# Sequence variation at the interface between a minibinder and a heptose bisphosphate phosphatase

The target is D,D-heptose 1,7-bisphosphate phosphatase from Comamonas, modelled with this sequence: MKLAILDRIGTLNAEGENSIVALKDWMPQPGVLDAVAQLNRAGWQVTLATNQPGIGRGSFDVNELNAIHLRMQREMAAVGARIEAVFFCPHTPDDACSCRLPAPGMLQQIAHRYGAEPHEVWVIGQDLRHLQAGQAMGAHVVALRVTPTAEDPGLGQNVPQYDCWQALADALAPDAQQAASPAAD

Its binding site centres on an exposed strand, Ala85 to Phe88. Around it lie a helix carrying Asn66, Leu70 and Arg74, a loop containing Pro90 and His91, and another helix presenting Gln109, His112 and Arg113.

The starting design is a 67-residue minibinder: RKFDGFELRIEFWYADGDPEPDLVNFIVYDSNGMVVLHASYPYVLWESQEDARRDFEDTFRAFARRR

Backbone model:
């Protein structure tokens, strides 16, 4: 079983890294929906995990967040893709919690929810804190640079990087055509 | 909804007055009332609200025992 834990919904969005706080701001990057569908066809379960301190401060309405998530889920379903769930930590940096990224607690809870051992988990995204949490729990870590302002997170040579969703999907879920190549036997 | 100092809250969310939920929120609080897990799931994963509650309660008990 393979579990992919993606970072904040903004990494899926065409507008880049800004937090998505209104339904009108949701506009998925070209190819991201198909990439998730490709992972799903290969047996991956895909989730999102992010810090959402706006909830902890009361500056962000959970109903807006729910509306955004529902729109995403419906668009995913329309192409045969599936996001299993969205997880988030509502705490501010001043809270003494175990779930706020880069601490691994939230990602560990996700793995437990799906019965995944660390070696069955891929923590994937652009946000350094997300990737650091993946390293801290012993998961596979994959960096993305899929927005115009994305930079190398500086996590070392052993962290694969991809600059588009399709390249990520191809690496993690090669098509059946690839699996049937003469090199296999 | 309380095990070993943790409290579970399950919230069914409806868009635009839909007759069935659209999302299910799974929220766990510690003994101080601090949220330690917040997850949002599409309701279509379950056939009924009772099935969703059972799944989450089973998951929550397993989580609380490990703590």

The binder's fourth strand pairs with the target strand through backbone hydrogen bonds, from binder His38 to target Phe88 and from binder Ser40 to target Val86. Each trial mutates the parent sequence, meaning the best binder so far. All structures and outcomes described here are computational predictions, and binding has not been measured.

Trial 1. Changing Arg66 to Met, in the binder's helix, leaves predicted binding about the same. The arginine only grazes target His112, whereas methionine rests against target Gln108, Gln109 and His112. The broader contact brings no evident advantage, and the mutation is not kept.

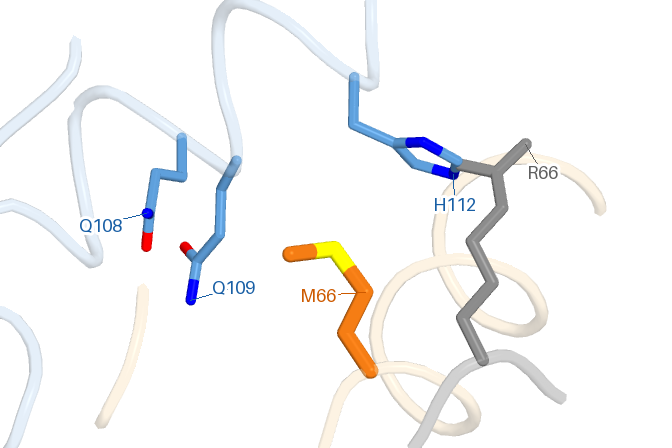
Binder Arg66 to Met, with the old side chain in gray, the new one in orange and target Gln108, Gln109 and His112 in blue. Here and below, any dashes link polar atoms that lie close in one sampled model; a bond that most other predictions lack is treated as absent in the text.

Trial 2. Met34 to Lys, in a binder loop, performs on a par with the parent sequence in silico. Packing against target His91 gives way to a salt bridge with target Asp95, while binder Leu23 loses contact with target Leu70. The gain and losses may offset each other, and Met34 stays.

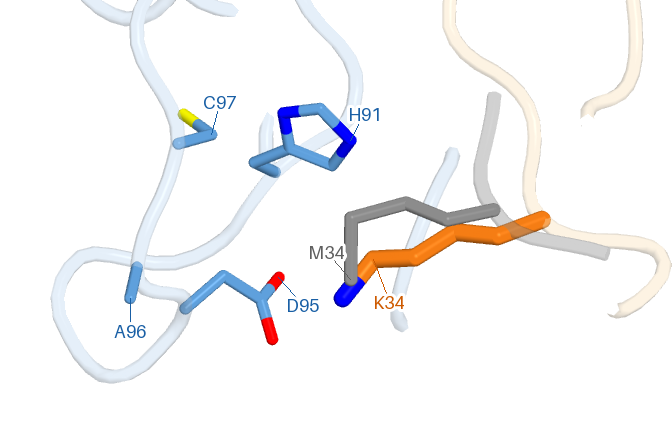
Binder Met34 to Lys, beside target His91, Asp95, Ala96 and Cys97.

Trial 3. With binder Arg66 changed to Ser, the modelled interaction is essentially unchanged. Serine sits against target His112, and binder Met34 picks up contact with target Asp95. A long, charged side chain seems dispensable here in this background, and the parent sequence stands.

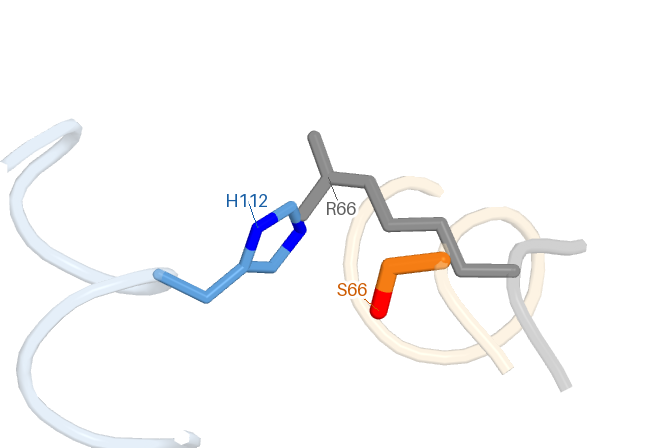
Binder Arg66 to Ser, next to target His112.

Trial 4. Trp13 to Asn and His38 to Trp, in the binder's second and fourth strands, together make little difference to predicted binding. Trp13 hydrogen-bonds to target Asn63 and lies against Asn66 and Ala67, whereas asparagine only brushes Asn66. Binder Trp38 preserves the backbone pairing and packing with target Phe88 and also reaches Ile55. One mutation may compensate for the other, but neither is tested alone or retained.

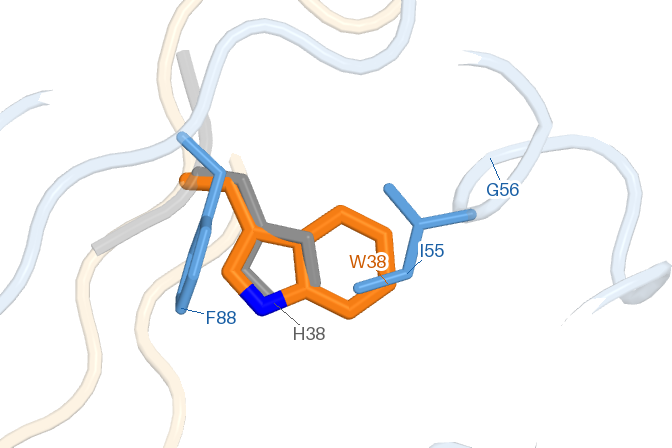
Binder His38 to Trp, with target Ile55, Gly56 and Phe88.

Trial 5. The binder loop mutation Met34 to His neither strengthens nor weakens the modelled interaction appreciably. Methionine's contact with target His91 disappears without a lasting replacement, and binder Leu37 no longer rests on target Phe87. Met34 remains, although the histidine and lysine results both suggest a tolerant position.

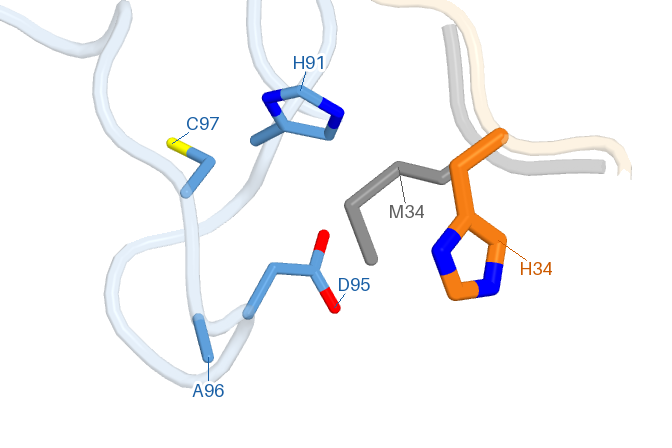
Binder Met34 to His, near target His91, Asp95, Ala96 and Cys97.

Trial 6. Val36 to Thr, in the binder's fourth strand, roughly matches the parent sequence in silico. Valine scarcely reaches target Gln109, while threonine hydrogen-bonds to it through both backbone and side chain. These bonds may only repay the cost of removing water from the polar groups, and the mutation is set aside.

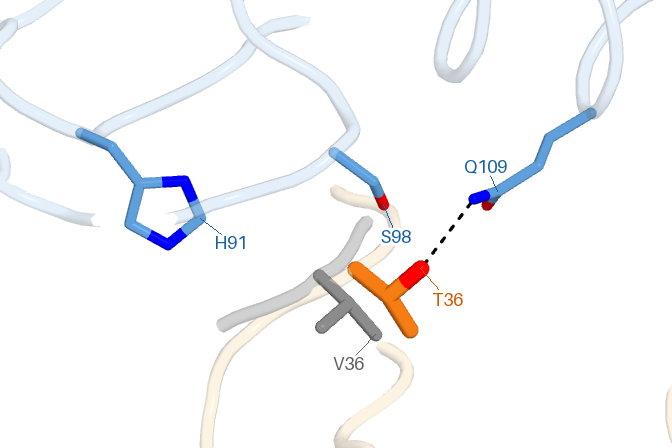
Binder Val36 to Thr, with target His91, Ser98 and Gln109.

Trial 7. Predicted binding holds steady on changing binder Arg66 to Gln. Both side chains make only glancing contact with target His112, so the starting design remains the parent sequence.

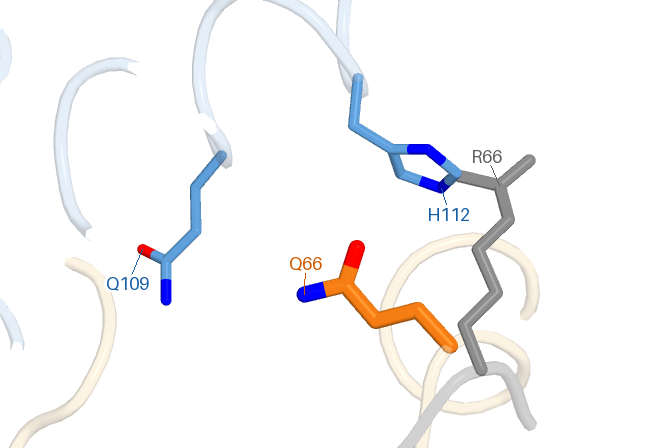
Binder Arg66 to Gln, beside target Gln109 and His112.

Trial 8. Leu23 to His, in the binder's third strand, underperforms in silico and is dropped. Leucine nestles against target Asn66 and Leu70, but the variant cannot be placed reliably on the target. A polar ring may suit this partly nonpolar patch poorly, though there are no dependable new contacts to confirm it.

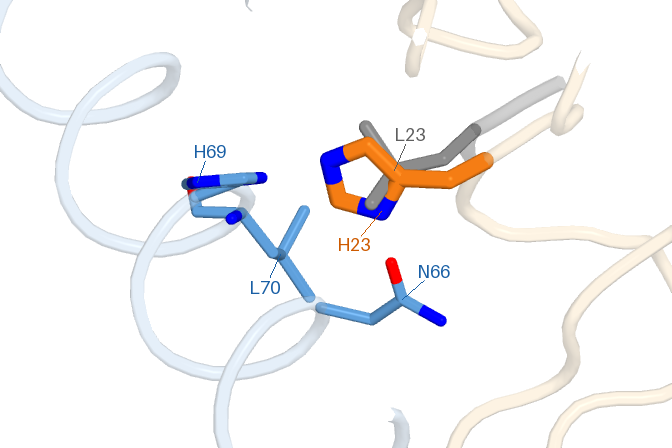
Binder Leu23 to His, with target Asn66, His69 and Leu70.

Trial 9. Changing Leu37 to Ile, in the binder's fourth strand, makes predicted binding much stronger. Isoleucine keeps leucine's contact with target Phe87 and adds packing against target Gln109. Its branched beta carbon generally favors strands, and its shape plausibly fits better between the target's strand and helix. This variant becomes the parent sequence.

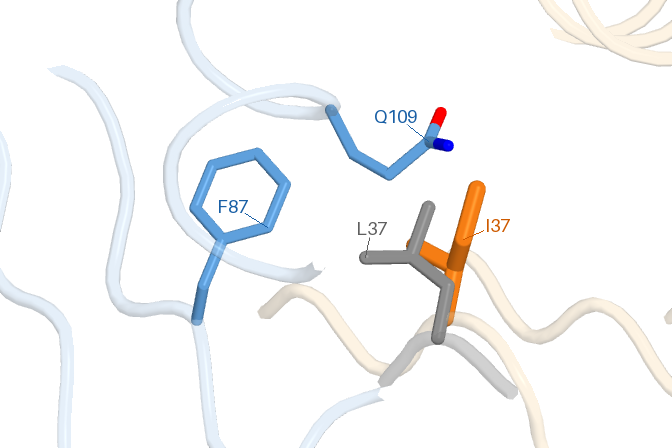
Binder Leu37 to Ile, with target Phe87 and Gln109.

Trial 10. Arg67 to Gln, at the binder's C-terminus, outperforms the parent sequence in silico and is carried forward. Arginine has no persistent target contact, and glutamine merely skims target Gln109. Elsewhere, binder Thr59 exchanges packing for a hydrogen bond with target Arg113, and binder Val35 loses its backbone hydrogen bond to target His91. These shifts do not clearly explain the gain.

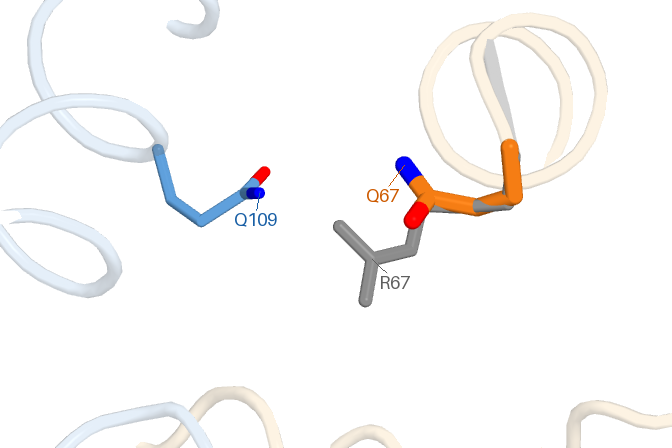
Binder Arg67 to Gln, near target Gln109.

Trial 11. On mutating binder Arg66 to Asn, the modelled interaction gets weaker. In the current parent sequence, arginine hydrogen-bonds to target Gln109 and His112 and lies against the latter; asparagine keeps only the bond to His112. Binder Thr59 reverts from hydrogen bonding to packing with target Arg113, while binder Val35 and Val36 gain backbone hydrogen bonds to target His91 and Gln109, respectively. Arg66 is retained, and its closer engagement may explain why replacing it now carries a cost.

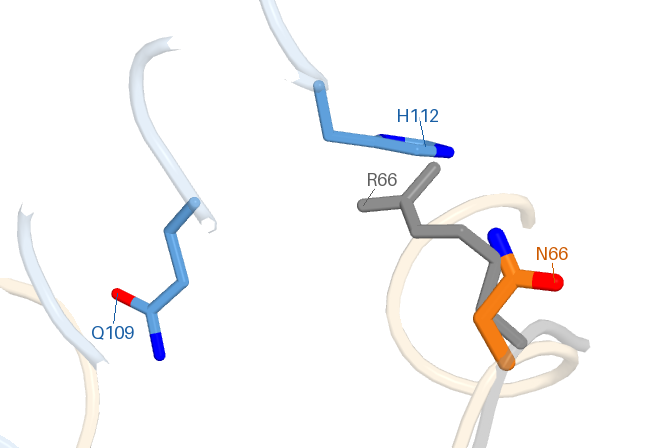
Binder Arg66 to Asn, beside target Gln109 and His112.

Trial 12. Shortening binder Ile37 to Val weakens predicted binding, so isoleucine stays. Valine still meets target Phe87 but loses Gln109, although binder Val35 regains its backbone bond to target His91. Because valine is also beta-branched, strand preference alone seems insufficient. Contact with target Gln109, which both leucine and valine lack, is the likelier advantage of isoleucine.

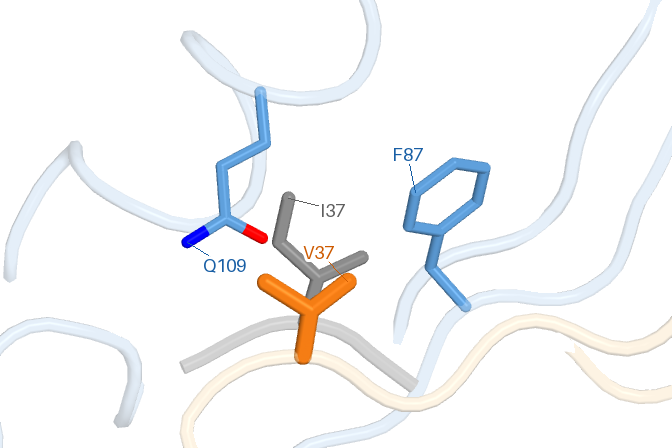
Binder Ile37 to Val, with target Phe87 and Gln109.

Trial 13. Phe56 to Leu, in the binder's helix, strengthens the modelled interaction and enters the parent sequence. Either residue makes only marginal contact with target Arg113, so the contacts leave this result unexplained.

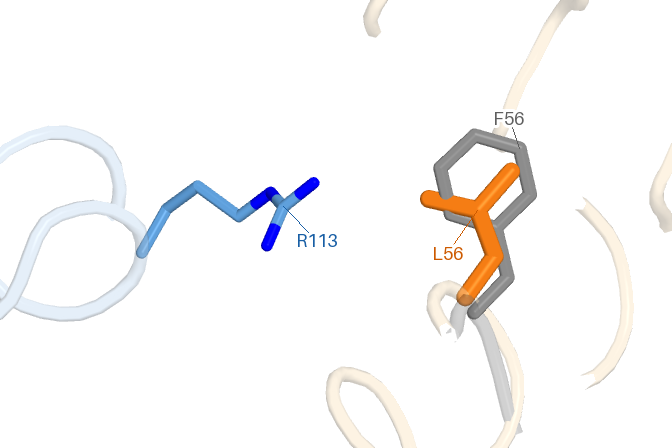
Binder Phe56 to Leu, near target Arg113.

Trial 14. After changing Asn25 to Glu in the binder's third strand, predicted binding is much as before. The longer glutamate turns a faint contact with target Asn66 into a hydrogen bond, which may gain little in competition with water. The parent sequence is unchanged.

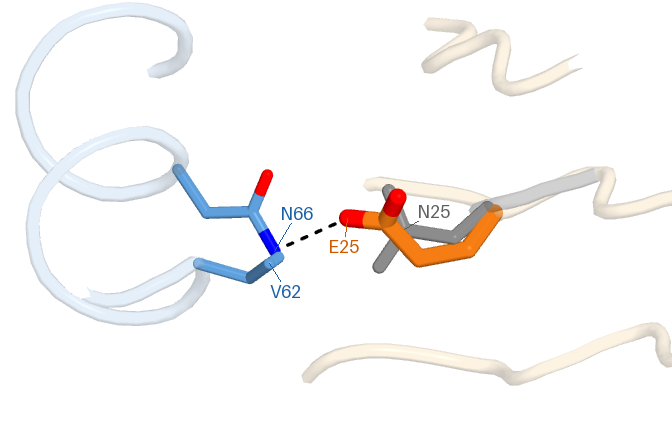
Binder Asn25 to Glu, with target Val62 and Asn66.

Trial 15. A variant combining Tyr41 to Ser in the binder's fourth strand with Arg66 to Ser in its helix underperforms in silico. Tyrosine covers target Ala85 and hydrogen-bonds to target Arg113, whereas Ser41 bonds to the backbone of target Glu84. Binder Ser66 still touches target His112 but lacks arginine's hydrogen bonds. Binder Leu45 gains packing against target Arg82 and Glu84, but binder Met34 and His38 lose target Cys97 and Val62, respectively, and the salt bridge from binder Asp55 to target Arg113 breaks. Either mutation or both could be responsible, and neither is kept.

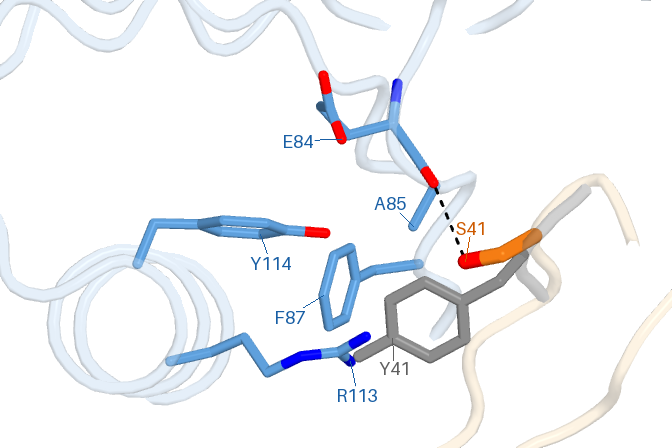
Binder Tyr41 to Ser, among target Glu84, Ala85, Phe87, Arg113 and Tyr114.

Trial 16. With the binder loop mutation Val35 to Lys, predicted binding is weaker. Valine sits against target Pro90, while lysine makes only passing contact with Pro90 and His91. Binder His38 also loses contact with target Val62, and binder Arg66 its hydrogen bond to target Gln109. A compact nonpolar side chain probably suits the proline ring better than a flexible, charged one, and Val35 remains.

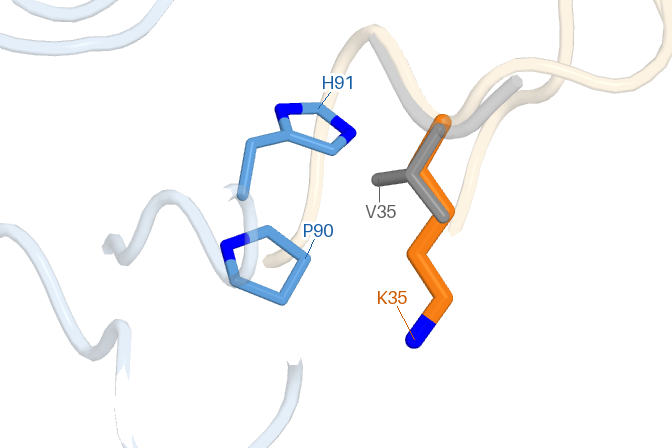
Binder Val35 to Lys, beside target Pro90 and His91.

Trial 17. Arg1 to Met and Asn25 to Glu, in the binder's first and third strands, together outperform the parent sequence in silico, and both are kept. Neither residue at position 1 holds a stable target contact. Binder Glu25 again hydrogen-bonds to target Asn66, which Asn25 hardly reaches, while binder Leu23 loses contact with target Leu70. Since Glu25 alone is neutral in trial 14, Met1 appears to contribute, by itself or in combination, though the contacts do not show how.

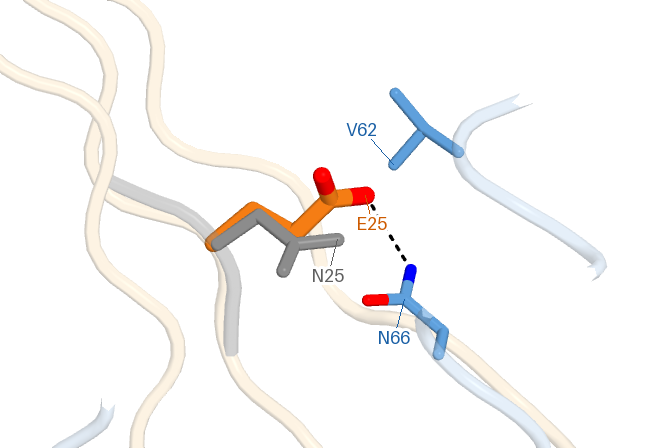
Binder Asn25 to Glu, near target Val62 and Asn66.

The best design overall carries Arg1 to Met, Asn25 to Glu, Leu37 to Ile, Phe56 to Leu and Arg67 to Gln. Its interface is modelled with confidence, and its predicted binding is far stronger than that of the starting design.

Its sequence is: MKFDGFELRIEFWYADGDPEPDLVEFIVYDSNGMVVIHASYPYVLWESQEDARRDLEDTFRAFARRQ

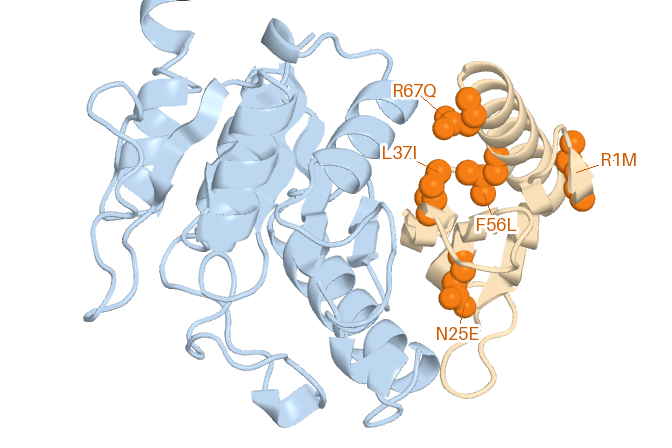
The whole final complex, with the target in pale blue, the binder in pale orange and side chains that differ from the start as orange spheres.

For this target, the predictions favor a binder strand that pairs with target Val86 and Phe88 and places isoleucine at binder position 37, against both target Phe87 and Gln109. On the flanks, they favor nonpolar side chains, with binder Leu23 against target Asn66 and binder Val35 against target Pro90. Binder Tyr41, Asp55 and Thr59 supply polar partners for target Arg113, and binder Arg66 hydrogen-bonds to target His112, though its value depends on the surrounding sequence. Binder Trp13 covers the target helix around Asn66, and binder Asp18 and Asp22 form salt bridges with target Arg74, but their separate contributions are untested. Binder Leu56, Gln67 and the pairing of Met1 with Glu25 are favored for reasons the contacts leave open.

The predictions argue against leucine or valine at binder position 37, histidine at 23 and lysine at 35. Once binder Arg66 is engaged, they also disfavor replacing it with asparagine, or shortening both it and Tyr41 to serine. Added polar contacts at binder positions 25, 34 or 36 are tolerated, but do not by themselves strengthen predicted binding.